Our starting design is an antibody Fv, modelled against a cytochrome c from Burkholderiales.

Here is the target: MRRNKTARGQRGLAALFLLTALSLSVEANAQAGREKAAQCFTCHGADGIAKTPDAPNLAGQNEAYLVKAINDYKSGARKHEIMAMMTRNLSAAEIGQLAAYYSRIEIVVKVP

And here is the antibody: VH: QVQLVQSGAEVKKPGASVKVSCKGSGYTFTSFSMHWVRQAPGQRLEWIGEIDTKKGEPKYNQKFKGRVTLTVDISASTAYMELSSLRSEDTAVYYCARTIYGAGVILDIWGQGTLVTVSS VL: DVVMTQSPLSLPVTPGEPASISCRSSQSLEDDDGFNYLNWYLQKPGQSPQLLIYGASFRFSGVPDRFSGSGSGTDFTLKISRVEAEDVGVYYCMQSYQDPYTFGQGTKVEIK

In silico complex, binder last:
Amino acid sequence: MRRNKTARGQRGLAALFLLTALSLSVEANAQAGREKAAQCFTCHGADGIAKTPDAPNLAGQNEAYLVKAINDYKSGARKHEIMAMMTRNLSAAEIGQLAAYYSRIEIVVKVP
Amino acid sequence: QVQLVQSGAEVKKPGASVKVSCKGSGYTFTSFSMHWVRQAPGQRLEWIGEIDTKKGEPKYNQKFKGRVTLTVDISASTAYMELSSLRSEDTAVYYCARTIYGAGVILDIWGQGTLVTVSS
Amino acid sequence: DVVMTQSPLSLPVTPGEPASISCRSSQSLEDDDGFNYLNWYLQKPGQSPQLLIYGASFRFSGVPDRFSGSGSGTDFTLKISRVEAEDVGVYYCMQSYQDPYTFGQGTKVEIK
Repeated sequence: MRRNKTARGQRGLAALFLLTALSLSVEANAQAGREKAAQCFTCHGADGIAKTPDAPNLAGQNEAYLVKAINDYKSGARKHEIMAMMTRNLSAAEIGQLAAYYSRIEIVVKVP
Repeated sequence: QVQLVQSGAEVKKPGASVKVSCKGSGYTFTSFSMHWVRQAPGQRLEWIGEIDTKKGEPKYNQKFKGRVTLTVDISASTAYMELSSLRSEDTAVYYCARTIYGAGVILDIWGQGTLVTVSS
Repeated sequence: DVVMTQSPLSLPVTPGEPASISCRSSQSLEDDDGFNYLNWYLQKPGQSPQLLIYGASFRFSGVPDRFSGSGSGTDFTLKISRVEAEDVGVYYCMQSYQDPYTFGQGTKVEIK
């Protein structure tokens, strides 16, 4: 009984630390994403609702799609003069942060 | 290669007009607005105005209202700035510079400059 | 009009040493989303201005990483971590928050 309580307590504390560490890591990535995304705000919006007619909305788009699209602009696989300039210097980590930021914006859809 | 090439230097008398051209090449002209900025000798840069190259709609610094006209010829990928009723204090290097829509005014490519000298 | 004030106006620097340029605006350049409409330009001798920093802190593509920008609201700083001979010229801050868009007086950086 005491062994099982101590083992469960140690596993419980380790699981709590792992869950807390994962949660802090997700929050830090999202916060860093917003700071990095500020360079995108004048076209795509801080809320992911585009401010210019030539820019798409980004709010709630699939995270994996955003990563692919940004990488495709950076590599030139997807052509766009402005997005190529804006993505050229982004690292893989920064791309992940931008994708996490915009993909996690909640959208509500009203179907006609 | 992306570049903006401006027309050559001009010498004008007070009261005359000048029209400076700015030809863009190596990029999609209508994807970028065009701005005009001048620099008098020993002075800071001064914003003159901008033009939406897609719609041809200008916006002017109020200081120049009534004397400046900004236009574009999309088919020639060329922007123009005309300044009328010239005075000696209009002696400056005049620059064109492009910016993207909605990114704020981010002047990423500049022309080489056009010296306009106004002397009697 | 928004008045832009730079200091110092003249900055002699020994090659390899850091440089710091201050820009202050008469009103806040920060929008409701936290974007700062402040750019930095370098005009090398006999050349047109060239873009270094936009949005107070975003390094433009192709600009060396020894250039960094910081600040928000009314106070902004450009830093060069190690000045090179090619960095000589006049540095200008520019606000694009309020029409008419205005520039600072310039800071002349020279090798001593």

Numbering is sequential along each chain, and antibody residues carry the label VH or VL. Every structure and effect we discuss comes from computation, with nothing measured at the bench.

VH Thr28 hydrogen-bonds to target Glu81, while VH Phe32 and Ile100 rest on Ile82 and Met85 of the same helix. VL Phe35, Tyr37 and Phe58 cover another helical patch, around target Ala38, Gln39 and Thr42, and VL Tyr54 spans the two. VL Asp33 forms a salt bridge with target Lys51, and VL Ser61 hydrogen-bonds to target Arg88.

## VH Y27L

We begin in CDR-H1 with VH Y27L, and predicted binding is weaker. Either side chain only grazes target Glu81, but the neighbours suffer: VH Thr28 loses its hydrogen bonds to that glutamate, and VH Phe32 leaves target Ile82. A new salt bridge from VH Arg98 to Glu81 does not compensate. The tyrosine may help shape the loop.

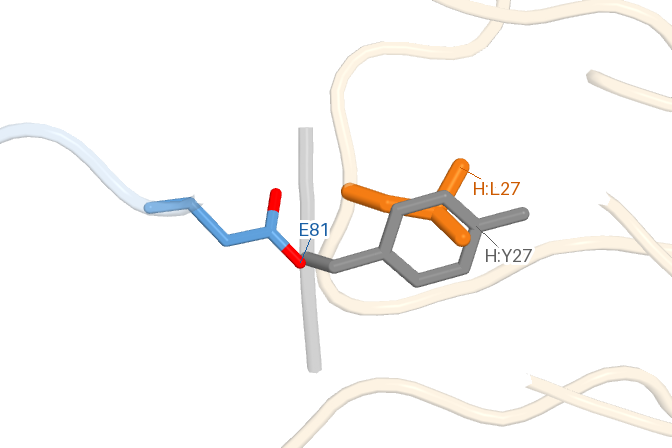
VH Y27L beside target Glu81, with the old side chain in gray, the new in orange and the target in blue. Throughout, dashed lines are the polar contacts of just the one model drawn; some don't hold up in repeat predictions, and the text doesn't count them.

## VH T28R

Next door, VH T28R is predicted to be harmful. Arginine keeps the backbone hydrogen bond to target Glu81 but loses the one from threonine's side chain. VH Arg98 gains a salt bridge to Glu81 and VL Phe60 meets target Met85, yet a well-placed hydroxyl seems to be worth more.

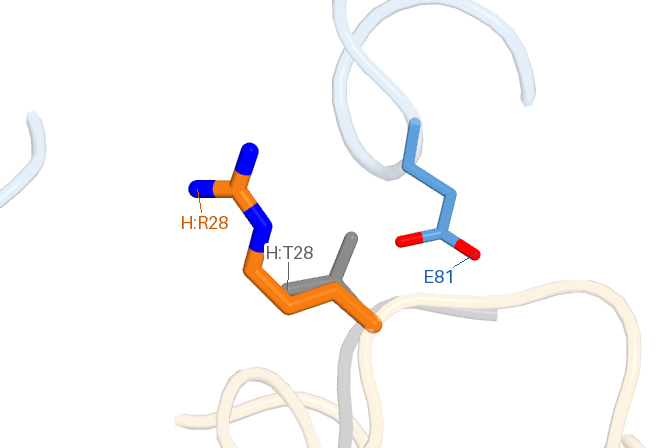
VH T28R beside target Glu81.

## VL F35Y

In CDR-L1, VL F35Y is predicted to be advantageous, and this mutant becomes the working design. Both rings lie against target Ala38 and Thr42. Tyrosine adds a polar tip, but the contacts do not explain the gain.

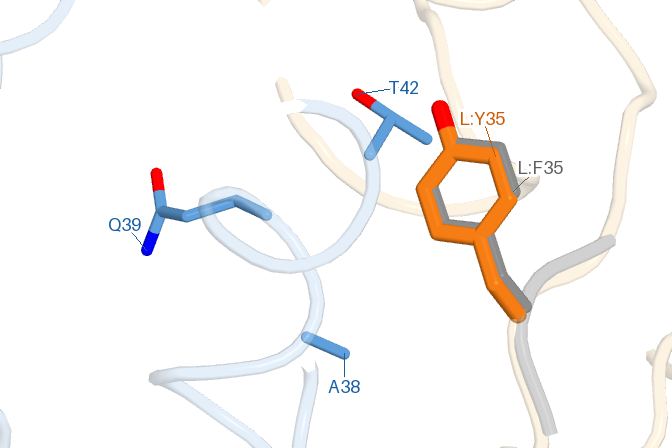
VL F35Y with target Ala38, Gln39 and Thr42.

## VL Y35F and S61R

With VL Y35F and S61R, predicted binding is far weaker, and no reliable complex emerges. The first mutation merely restores the starting ring, so suspicion falls on the second. VL Ser61, in CDR-L2, touches and hydrogen-bonds to target Arg88, where another arginine would plausibly bring crowding and repulsion.

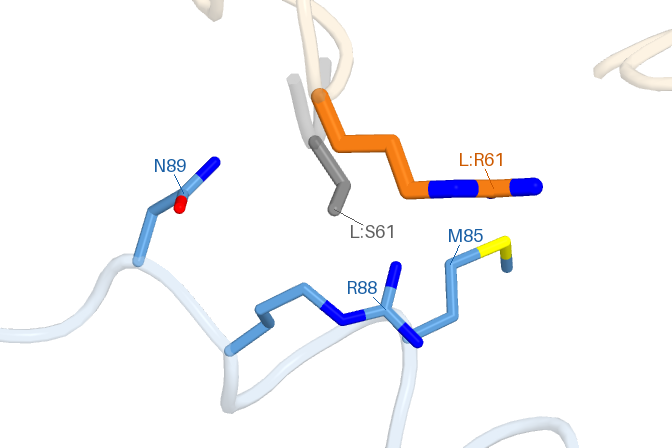
VL S61R with target Met85, Arg88 and Asn89.

## VH G102R and A103I

The CDR-H3 pair VH G102R and A103I is predicted to be tolerated, without benefit, so the working design stays. The small originals hardly reach the target. Arginine now lies against target Thr52 and Pro53, and isoleucine against Thr42, Lys51 and Thr52. However, VH Lys54 loses its salt bridge to target Asp54, perhaps cancelling the added packing.

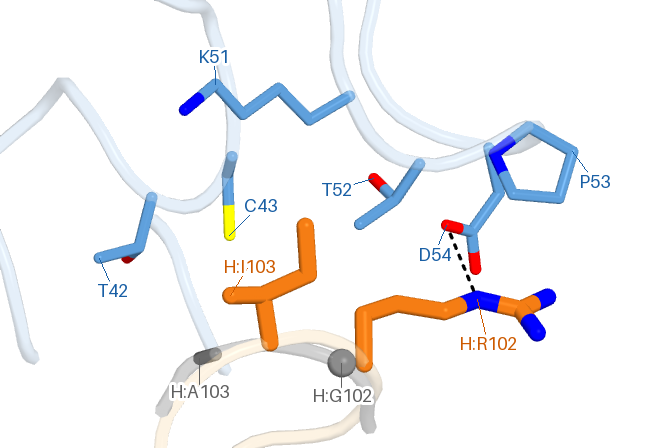
VH G102R and A103I with target Thr42, Lys51, Thr52, Pro53 and Asp54.

## VH I100V and VL D33R

Combining VH I100V with VL D33R is predicted to be severely damaging, and the antibody cannot be placed with confidence. Valine shortens a side chain that covers target Ile82 and Met85. Arginine reverses the charge facing target Lys51, at a position that also touches target Phe41 and Ala46. The reversal looks more disruptive, but this mutant cannot separate the two.

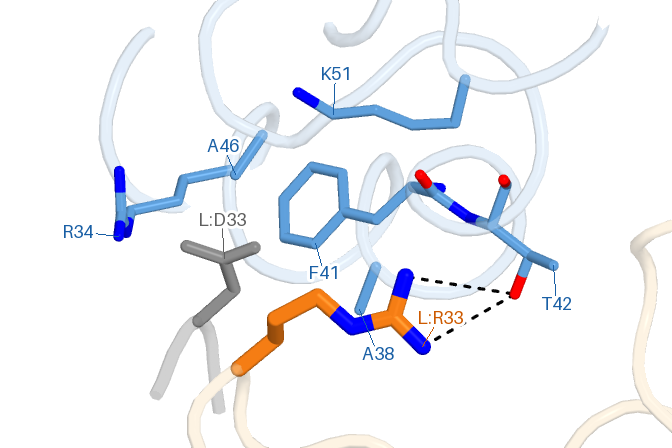
VL D33R with target Arg34, Phe41, Ala46 and Lys51.

## VH K54F and A103Y

The mutant carrying VH K54F and A103Y is expected to be a much weaker binder. Its docking is uncertain, so we reason from the working design. Phenylalanine removes the CDR-H2 salt bridge to target Asp54, and tyrosine may be too bulky beside target Thr42 and Cys43. Either could contribute.

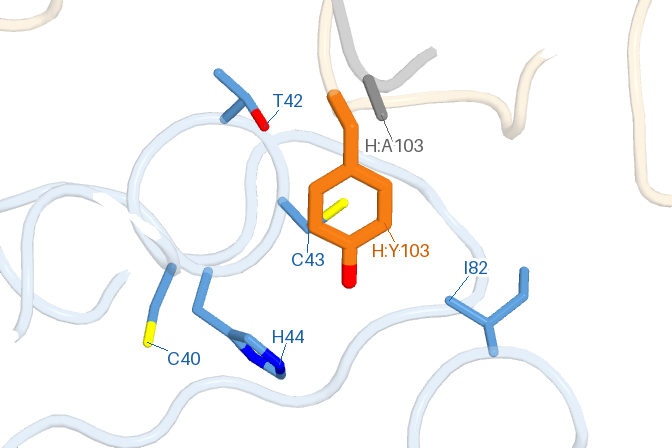
VH A103Y laid onto the earlier design's pose, near target Thr42, Cys43, His44 and Ile82.

## VL F58L and F60K

In CDR-L2, VL F58L with F60K makes predicted binding far weaker, leaving no trustworthy arrangement to inspect. Leucine replaces a flat ring lying on target Ala38 and Gln39. Lysine adds charge where VL Phe60 makes a backbone hydrogen bond with target Asn89. We cannot divide the blame.

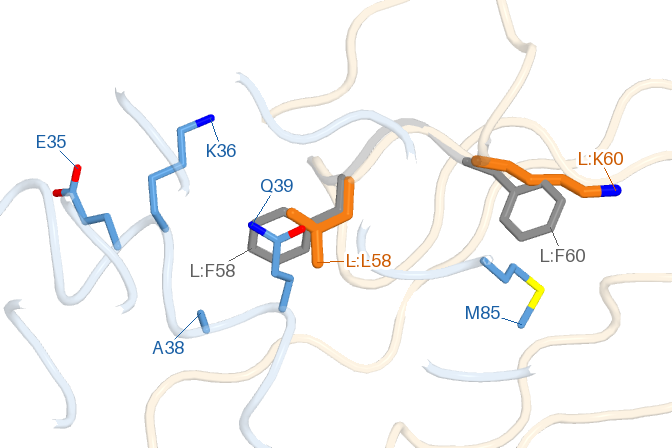
VL F58L and F60K overlaid on the earlier pose, with target Ala38, Gln39 and Met85.

## VH T28N and R98M

VH T28N with R98M is predicted to be very harmful, and the complex is again poorly defined. Asparagine may miss the geometry that threonine offers target Glu81. VH Arg98 only brushes target Met85, but its charge or its support of CDR-H3 could matter too.

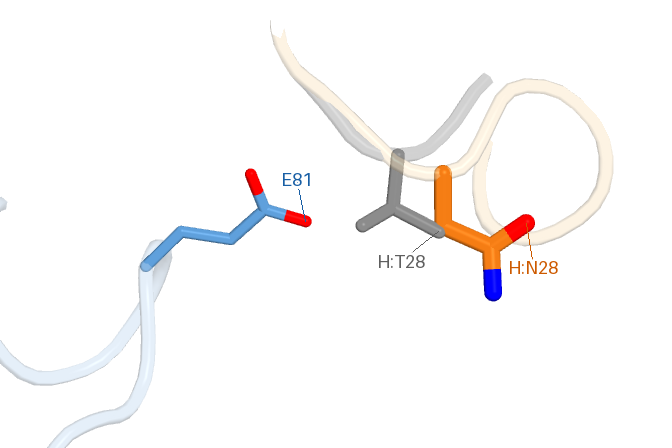
VH T28N placed on the earlier pose, beside target Glu81.

## VL F58S

VL F58S, on its own, gives a far weaker predicted binder, with no dependable placement on the target. Here the loss belongs to one position. Serine is probably too small and polar to replace the ring's broad contact with target Ala38 and Gln39.

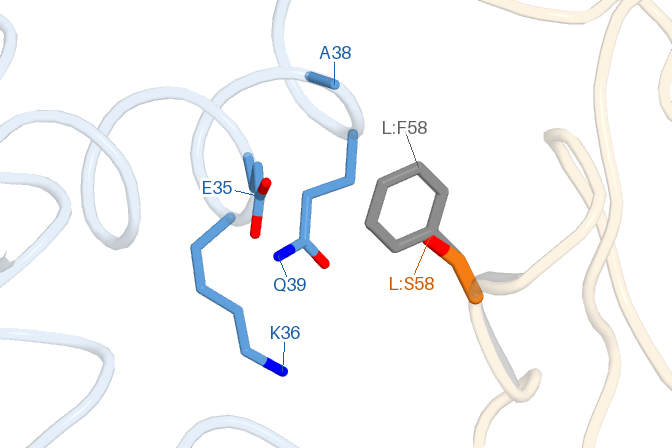
VL F58S superimposed on the earlier pose, with target Glu35, Lys36, Ala38 and Gln39.

## VH I106F

Back in CDR-H3, VH I106F is predicted to be helpful, and it joins the working design. Isoleucine has no lasting contact with the target, whereas phenylalanine reaches target Met86. Aromatic rings pair well with methionine's polarizable sulfur, which may account for the gain.

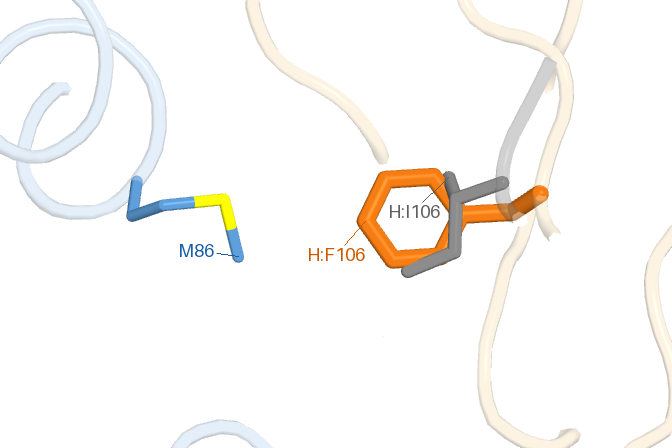
VH I106F beside target Met86.

## VH K55N and G104A

With VH K55N and G104A, predicted binding is stronger, and both are carried forward. Neither residue at VH 55 steadily engages the target. At VH 104, alanine's methyl turns a glancing approach to target Thr42 into packing, and it may also stiffen the loop. That is the visible change, though neither mutation is tested alone.

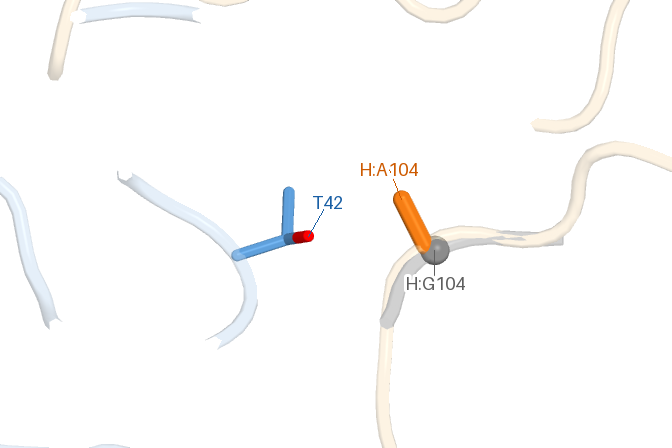
VH G104A beside target Thr42.

## VH Y27F and VL F58Y

VH Y27F with VL F58Y is predicted to be damaging. VH 27 still only skims target Glu81. The new VL tyrosine keeps target Ala38 and Gln39 and hydrogen-bonds to the backbone of Glu35, but gives up Lys36, while VL Tyr54 loses its packing against Gln39. The lost packing may outweigh the new bond, or the missing VH hydroxyl may matter.

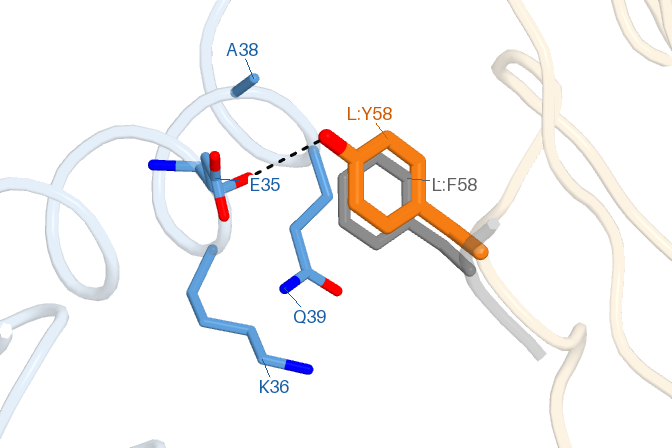
VL F58Y with target Glu35, Lys36, Ala38 and Gln39.

## VH A104L and VL S61Q

The mutant with VH A104L and VL S61Q is expected to be a weaker binder. Leucine sits on target Thr42 as alanine does. Glutamine retains target Met85 and Arg88, adding a hydrogen bond to the latter, and VL Tyr54 trades its packing against target Gln39 for a hydrogen bond. Perhaps the larger side chains disturb the fit, but the contacts give no clear answer.

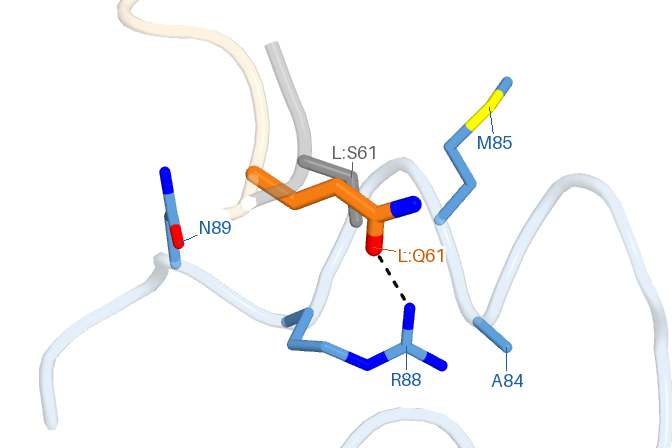
VL S61Q with target Met85, Arg88 and Asn89.

## VH T28K and I100F

Predicted binding is weaker with VH T28K and I100F. Lysine forfeits the hydrogen bonds to target Glu81. Phenylalanine keeps target Ile82 but exchanges Met85 for Cys43 and Met86. VH Phe32 and Arg98 pick up Glu81, and VL Tyr37 meets target Thr42, without rescuing the mutant. Losing the threonine probably contributes, as with VH T28R.

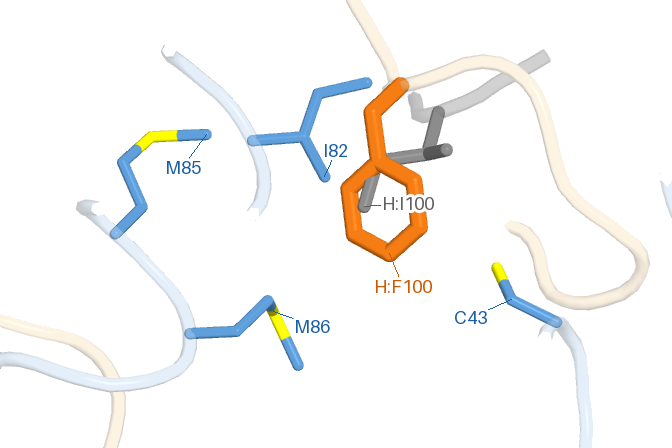
VH I100F with target Cys43, Ile82, Met85 and Met86.

## VH Y101R

VH Y101R is predicted to be harmless but no improvement, and it is not kept. Both side chains make only marginal contact with target Thr52, which suggests that this CDR-H3 position contributes little directly.

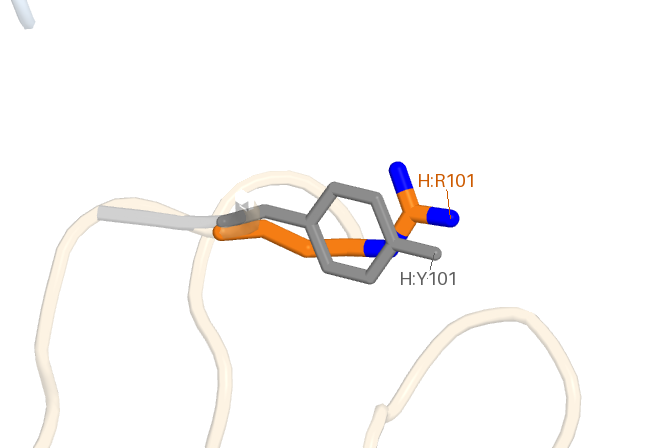
VH Y101R, with no target residue near enough to draw.

## VL Y54L

The framework mutation VL Y54L is predicted to be highly damaging. Tyrosine rests on target Gln39 and Met86, whereas leucine scarcely reaches the methionine. Across the interface, VH Thr28 loses its hydrogen bonds to target Glu81 and VH Ile100 leaves Met85, so the ring may help orient the whole Fv.

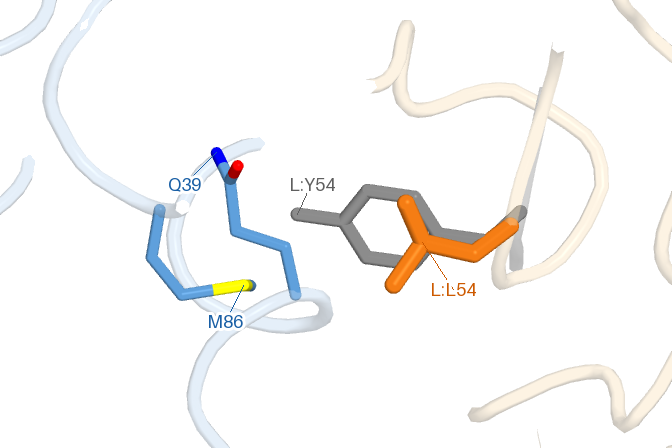
VL Y54L with target Gln39 and Met86.

## What this target asks for

The best design carries VL F35Y with VH K55N, G104A and I106F. Its interface is modelled with confidence, and its predicted binding is far stronger than at the start.

Its sequence is: VH: QVQLVQSGAEVKKPGASVKVSCKGSGYTFTSFSMHWVRQAPGQRLEWIGEIDTKNGEPKYNQKFKGRVTLTVDISASTAYMELSSLRSEDTAVYYCARTIYGAAVFLDIWGQGTLVTVSS VL: DVVMTQSPLSLPVTPGEPASISCRSSQSLEDDDGYNYLNWYLQKPGQSPQLLIYGASFRFSGVPDRFSGSGSGTDFTLKISRVEAEDVGVYYCMQSYQDPYTFGQGTKVEIK

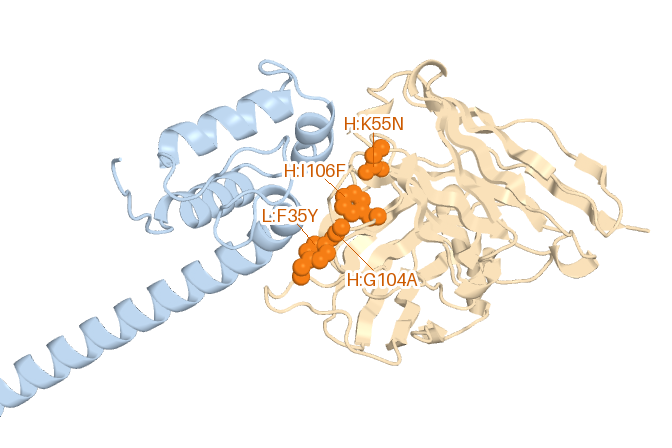
The final complex, with the target pale blue, the antibody pale orange and the mutated side chains as orange spheres.

The predictions favor aromatic rings on the target's helices: VL Tyr35 over Ala38 and Thr42, VL Phe58 over Lys36, Ala38 and Gln39, VL Tyr54 between Gln39 and Met86, and VH Phe106 on Met86. VH Phe32 and Ile100 supply hydrophobic cover around target Ile82, and a small alanine at VH 104 appears to suit Thr42.

Around that core, they favor keeping matched polar partners: VH Thr28 for target Glu81, VL Asp33 for target Lys51, and VH Lys54 for target Asp54, although the last two are changed only in double mutants. They argue against removing the rings at VH 27, VL 54 or VL 58, and against an arginine at VL 61 facing target Arg88. Added bulk looks most promising where it reaches new target surface while leaving these contacts in place.